# Mutational analysis of a nanobody designed against an RNA helicase

The target is an RNA helicase from Pseudomonadota, or possibly one domain of it: MNELDTVVDWMLIRLNQDTCLYQDDVIDYLIKANLEHLTAENAEGNQVLRDKVLAVFKQKTLDDVVWVQRGLYWRFRVLEDEPSRMARW

The starting nanobody, numbered sequentially rather than by an antibody scheme, is: QLQLVESGGGLVQAGGSLRLSCTASGSASYMGWFRQGPGKEREFVAVINVRTGTTYYVDSVKGRFTISRDNAKNTLYLQMNSLKSEDTAVYYCAALGNTPEPGWDYWGKGTRVTVSS

A model of the two together, with the target as the first chain:
Amino acid sequence: MNELDTVVDWMLIRLNQDTCLYQDDVIDYLIKANLEHLTAENAEGNQVLRDKVLAVFKQKTLDDVVWVQRGLYWRFRVLEDEPSRMARW
Amino acid sequence: QLQLVESGGGLVQAGGSLRLSCTASGSASYMGWFRQGPGKEREFVAVINVRTGTTYYVDSVKGRFTISRDNAKNTLYLQMNSLKSEDTAVYYCAALGNTPEPGWDYWGKGTRVTVSS
């Protein structure tokens, strides 16, 4: 099992335990696990997950999960959500 | 208010099997099983997306436990095979609320599973 699968499995455990997952918590995990090369800086200079991590996470969560822009976290989709992986609140 | 009632717990020898049931009084988008062993924090075991049937398990039970649902009976199951002493716990049925707030909002009272050596 490669390091991407290991990281995404960790993300899935946290998501299932709490029903939400903050990107900052994933970044902290990566730094502490000596996996900082799986992070990048975005155009605003903020540390974010690299696209390859996000791609595997998307493949494993499909339409079960939405990104909440205002809170910078993923949560489980609920019935009221639009048919999209994005939620404002 | 959604009500969840577990049943099927009991005493079983290591290597044995049990099937837990959870009857729900209403609908939920996600349902799952948690457990709390003696002196331990409650931990995630398994979840099912009620709409799609997608499931996920904690690594320690993969290959041994199967979560499933009978939509007609509004009943969630946990088939537990190859039981080990570390599986001894009170097992809780849980359901996600129907609003976008994060959190497992509904919980059963639990059913006790004891696995003896």

All structures and binding outcomes described here are computed predictions, and none has been measured.

Trial 1. Y56G and G103R alter two binder residues: Y56, which rests against target L12, and G103, whose backbone hydrogen-bonds to target T19. The pair is predicted to destabilize the complex severely, and the starting design remains the baseline. No reliable binding mode emerges. Either losing the aromatic ring or crowding the glycine site could be responsible.

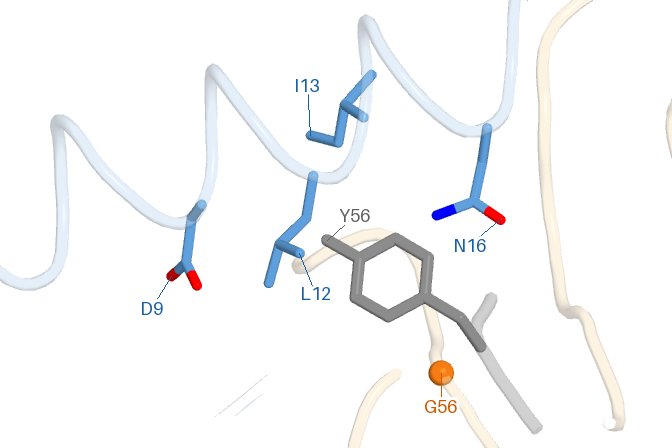
Y56G near target D9, L12, I13 and N16, with the old side chain in gray, the new one in orange and target residues in blue. Throughout, dashed lines are the polar contacts of just the one model drawn; some don't hold up in repeat predictions, and the text doesn't count them.

Trial 2. T54H and T99Y replace threonines that only graze the target, the first at D64 and the second at V78 and E80. Predicted affinity is essentially unchanged, and neither is kept. H54 meets target L62 and hydrogen-bonds to D64, while Y99 lies against E80. Losses elsewhere, including the salt bridge from binder R51 to target D63, may cancel these gains.

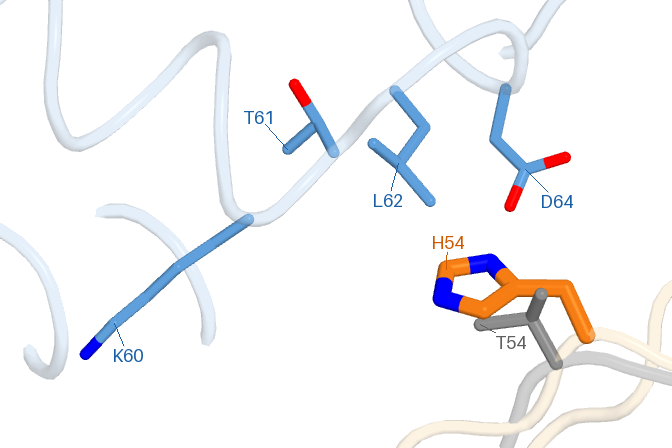
T54H beside target K60, T61, L62 and D64.

Trial 3. N98D puts a negative charge on a residue that lightly brushes target V78 and E80. The variant scores far below the baseline and cannot be placed with confidence. Repulsion from E80 is conceivable in this setting, but such marginal contacts explain little.

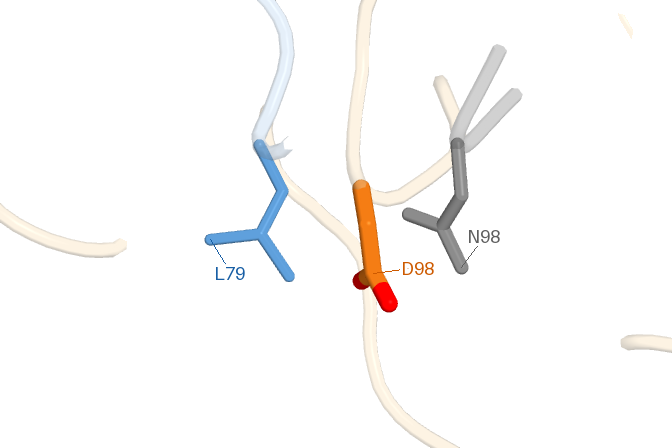
N98D overlaid on the baseline pose, near target L79.

Trial 4. R51K exchanges the arginine that forms a salt bridge with target D63 for another cation. The modelled interaction gets much weaker, with no dependable pose. Since the charge is preserved, arginine's reach and its several hydrogen-bond donors probably matter.

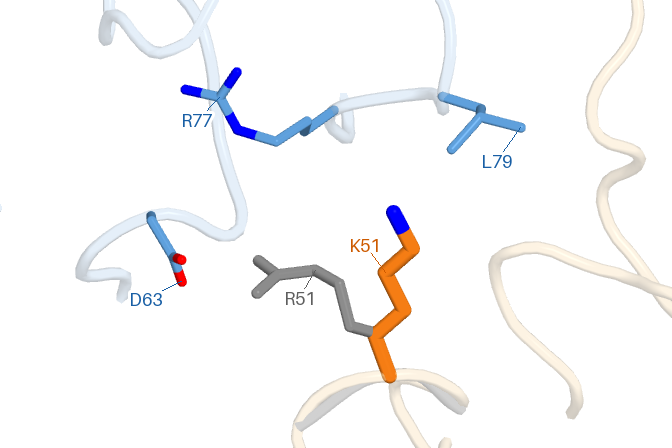
R51K overlaid on the baseline pose, with target D63, R77 and L79.

Trial 5. L96N changes the leucine lying on target T19 and F76, and W104F changes the tryptophan that touches T19 and hydrogen-bonds to the target backbone at N16. Together they are expected to reduce affinity sharply. The binder finds no convincing position. Asparagine offers less nonpolar surface and phenylalanine lacks the indole NH, so either could contribute.

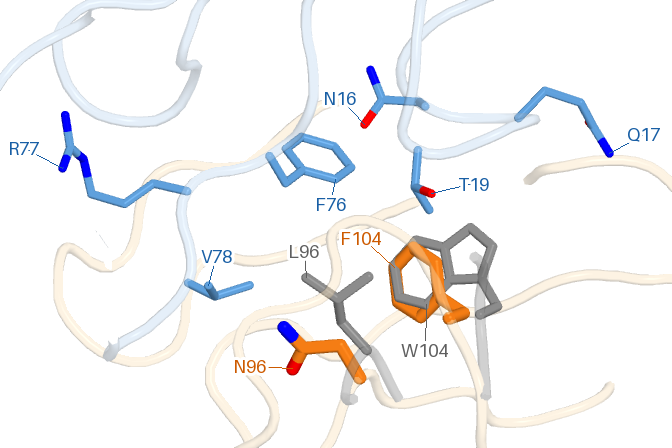
W104F and L96N overlaid on the baseline pose, among target N16, Q17, T19 and F76.

Trial 6. T99Y is now made alone, at the threonine skirting target V78 and E80. It yields a far poorer predicted binder, with no well-defined pose. The contrast with trial 2 suggests that T54H compensates there for an unfavorable tyrosine.

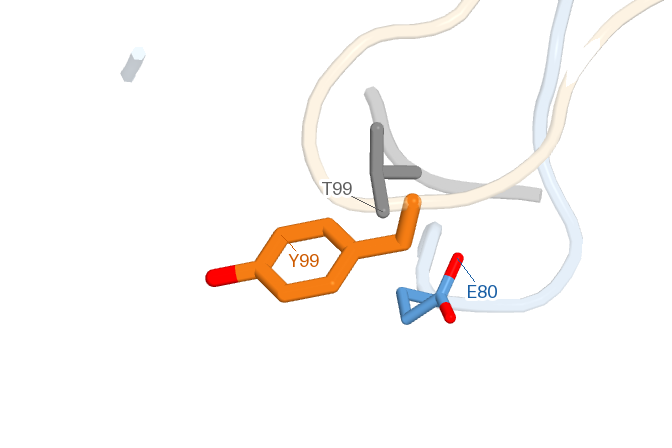
T99Y next to target E80.

Trial 7. P100K and G103I alter two binder loop residues whose backbones hydrogen-bond to target R75 and T19, respectively; the proline also contacts V78. The variant scores below the baseline, and its placement is uncertain. Proline and glycine both have distinctive backbone preferences, so replacing them may reshape the loop.

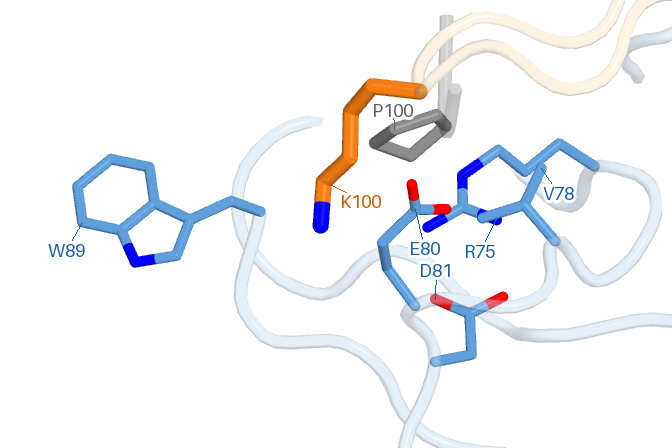
P100K with target R75, V78, E80, D81 and W89.

Trial 8. D105G removes an acidic side chain that has no persistent contact with the target. The mutation is predicted to stabilize the complex and enters the baseline. The glycine makes no lasting contact either, but binder S29 and L96 now reach target V78, and binder F44 reaches I13. The benefit is presumably indirect, arising from a freer loop or less negative charge facing an acidic target.

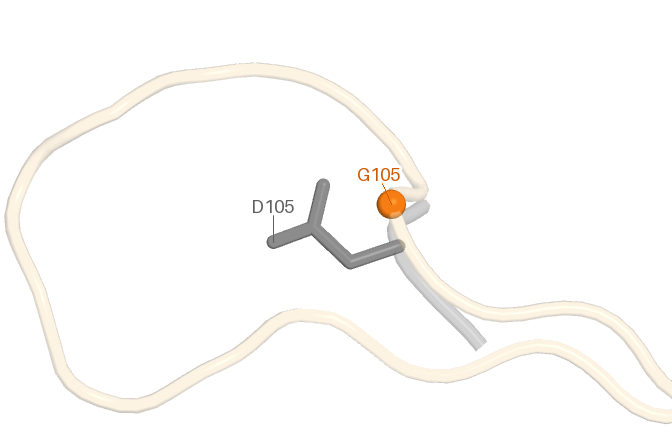
D105G, with no target residue near enough to be drawn.

Trial 9. P100G removes the proline ring that sits against target V78. The modelled interaction gets weaker, so proline stays. G100 has no stable partner, and several other contacts lapse. The ring likely supplies both nonpolar surface and loop rigidity.

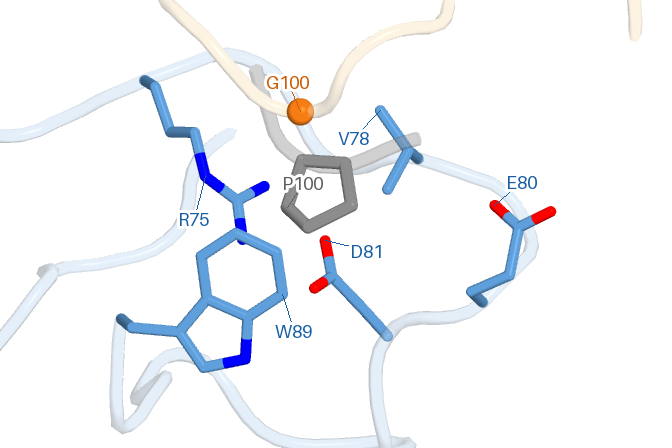
P100G with target R75, V78, E80, D81 and W89.

Trial 10. L96I substitutes an isomer for the leucine touching target T19, F76 and V78. This is expected to reduce affinity and is not retained. Isoleucine keeps T19 and F76 but misses V78. Branching nearer the backbone may suit this patch less well, even with similar hydrophobicity.

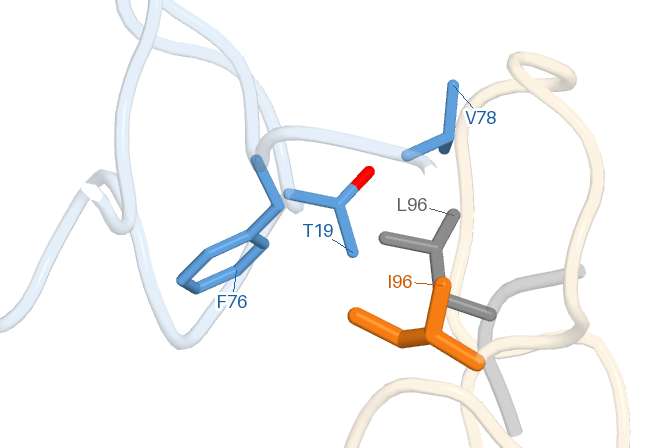
L96I beside target T19, F76 and V78.

Trial 11. N49K places a cation where asparagine hydrogen-bonds to target D64. The result is a poorer predicted binder, and the baseline stands. Lysine does form a salt bridge with D64, but binder contacts with target V78 and L79 are lost. The new ion pair may not repay the cost of desolvating and accommodating a longer side chain.

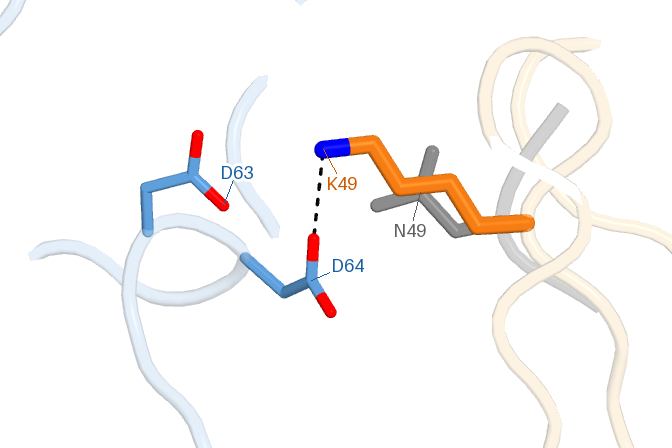
N49K beside target D63 and D64.

Trial 12. Y30R replaces a tyrosine that lies against target D64 and F76 and hydrogen-bonds to the D64 backbone. The modelled interaction gets stronger, and this variant becomes the baseline. Arginine forms a salt bridge with D64 while staying on F76, which probably suits a site where an acid adjoins an aromatic ring. Binder S29 and L96 lose target V78 here too, so that loss alone is unlikely to explain trials 9 to 11.

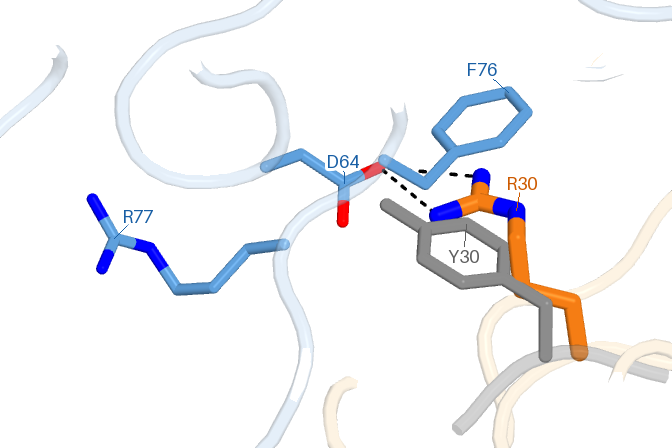
Y30R with target D64, F76 and R77.

Trial 13. Y56F removes the hydroxyl from the ring on target L12 and I13, while N98D revisits the position at the fringe of V78 and E80. The combination is expected to enhance affinity, and both mutations are carried forward. F56 adds target D9 to its contacts, binder K62 forms a salt bridge with D9, and binder V47 meets N16, although binder F44 and V58 leave I13. D98 scarcely reaches V78. These changes suggest a better fit around the ring, but neither mutation can be credited separately. Given trial 3, the effect of N98D appears to depend on the surrounding sequence.

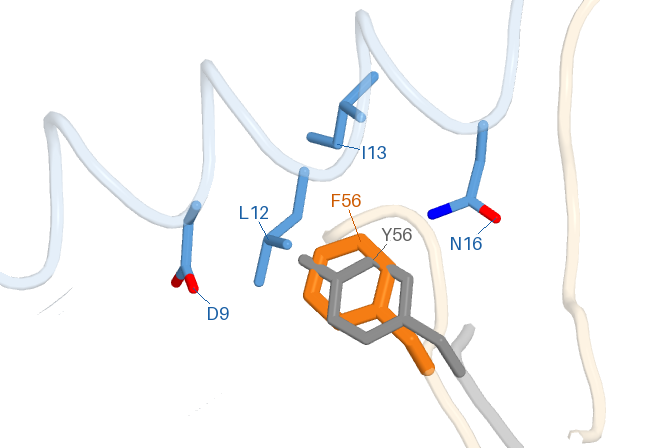
Y56F among target D9, L12, I13 and N16.

Trial 14. T99S trims a methyl group from a residue in glancing contact with target V78. The variant scores level with the baseline and is not adopted. Serine is equally peripheral, so the methyl seems dispensable. A salt bridge from binder R51 to target D64 disappears without evident cost.

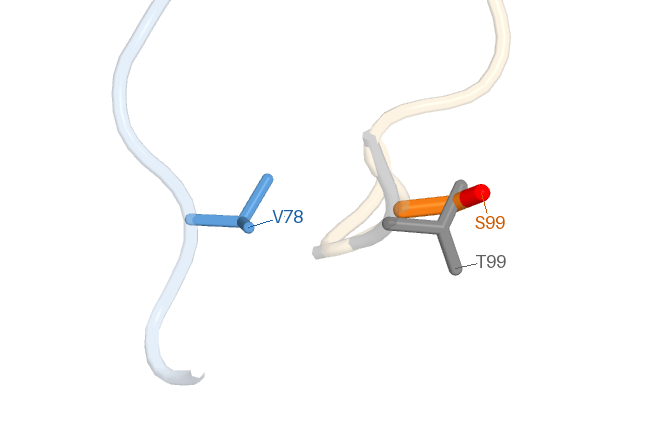
T99S near target V78.

Trial 15. W104Y replaces the tryptophan that rests on target T19 and hydrogen-bonds to the N16 backbone. It is predicted to destabilize the complex greatly. Tyrosine reproduces both contacts, yet the backbones of binder R42 and F44 lose their hydrogen bonds to target Q17. The indole's size and shape may therefore keep the neighboring interface aligned.

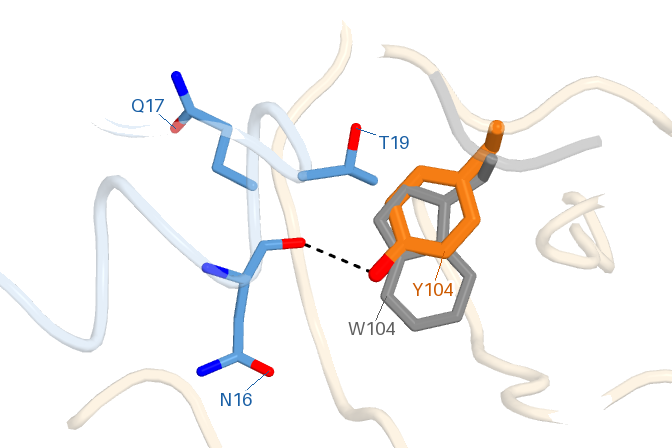
W104Y with target N16, Q17 and T19.

Trial 16. G103N and W104F change adjacent residues that hydrogen-bond to target T19 and the N16 backbone, respectively. The design is a much poorer predicted binder than the baseline. Both new residues touch T19, but neither hydrogen bond survives, and binder F34 loses target Q17. Packing alone seems an inadequate substitute, though the two effects cannot be separated.

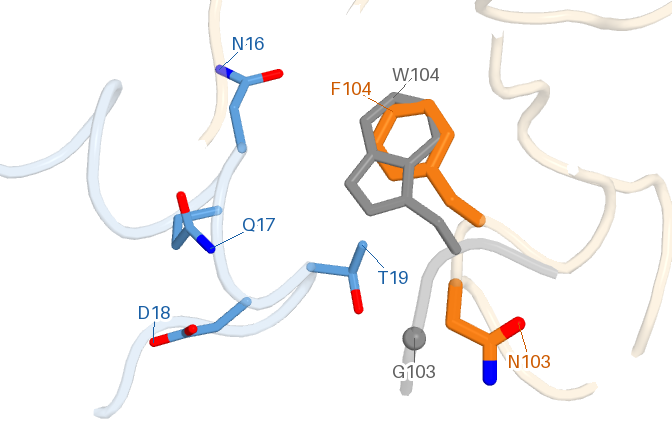
W104F and G103N alongside target N16, Q17, D18 and T19.

Trial 17. L96K puts a charge at the position touching target T19 and F76, and D98N restores asparagine at the edge of V78. The modelled interaction gets weaker. K96 retains only T19, N98 remains marginal, and binder R51 loses its salt bridges to target D63 and D64. Losing the nonpolar contact with F76 is a plausible cause, although the reversion may contribute.

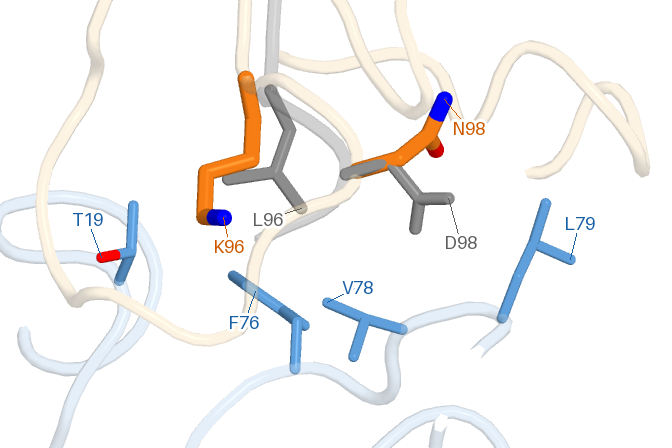
L96K and D98N with target T19, F76, V78 and L79.

Trial 18. L96Q and G103N introduce amides in place of the leucine on target T19 and F76 and the glycine hydrogen-bonded to T19. A large reduction in affinity is expected. Q96 loses F76, and binder R51 no longer pairs with target D63. N103 keeps the backbone hydrogen bond this time, so the cost may lie in polarity at 96, strain at 103, or both.

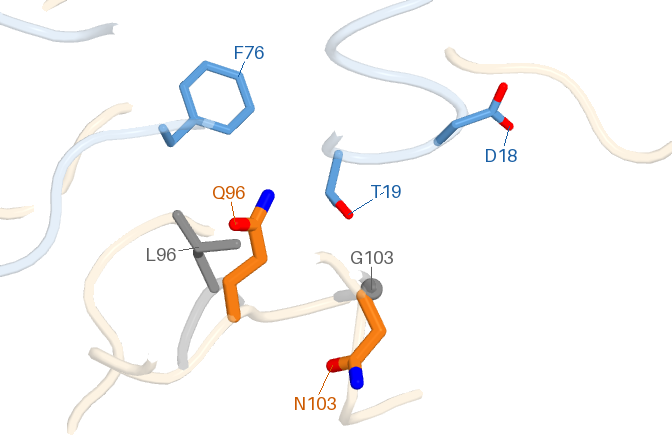
L96Q and G103N near target D18, T19 and F76.

Trial 19. F56I replaces the ring spanning target D9, L12 and I13, and L96R replaces the leucine on T19 and F76. The pair scores below the baseline and is set aside. I56 loses D9, R96 loses F76, and the backbone hydrogen bonds from binder R42 and F44 to target Q17 disappear. Both new side chains probably cover their patches less well, but their shares are unresolved.

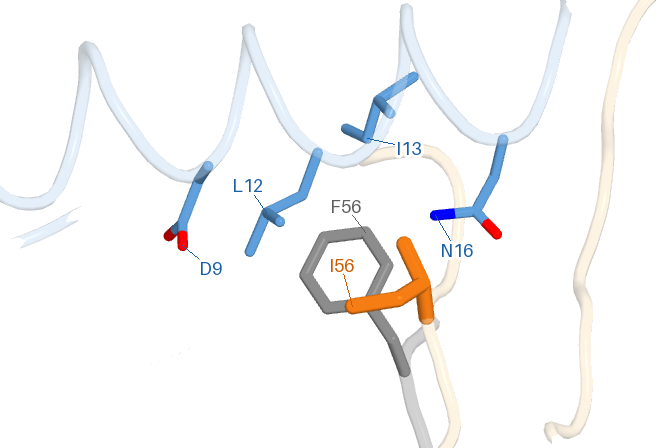
F56I among target D9, L12, I13 and N16.

The best design overall comes from trial 13 and carries Y30R, Y56F, N98D and D105G. It is a far better predicted binder than the starting nanobody, and its interface is modelled with confidence.

Its sequence is: QLQLVESGGGLVQAGGSLRLSCTASGSASRMGWFRQGPGKEREFVAVINVRTGTTFYVDSVKGRFTISRDNAKNTLYLQMNSLKSEDTAVYYCAALGDTPEPGWGYWGKGTRVTVSS

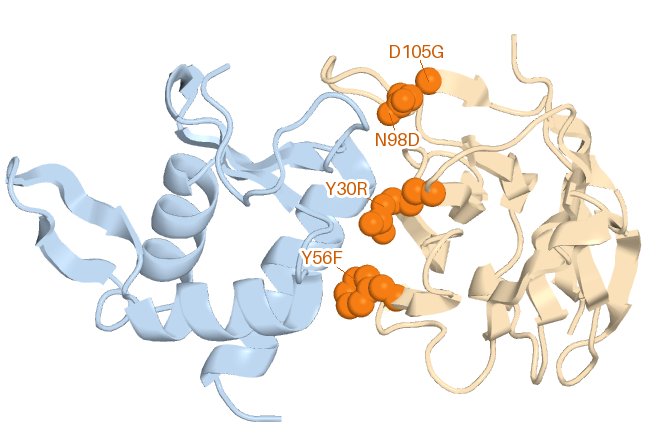
The whole final complex, with the target in pale blue, the binder in pale orange and side chains that differ from the start as orange spheres.

At the target's acidic D63 and D64, the predictions favor arginines at binder positions 30 and 51, with a short, neutral hydrogen-bonding asparagine at 49. Along the target segment from N16 to T19, they favor tryptophan at 104 and apparently glycine at 103, although the latter is only ever mutated alongside another residue. Backbone hydrogen bonds from binder R42 and F44 to target Q17 support this region.

For the nonpolar patches, the predictions favor leucine at binder position 96 against target T19 and F76, proline at 100 against V78, and an aromatic ring at 56, phenylalanine in the best design, against L12 and I13. Away from direct contact, glycine is preferred to aspartate at 105. The models argue against lysine at 49 or 51, isoleucine and probably polar residues at 96, tyrosine introduced alone at 99, and smaller aromatics at 104. Side-chain shape thus appears to matter at this target even when charge or hydrophobicity is conserved.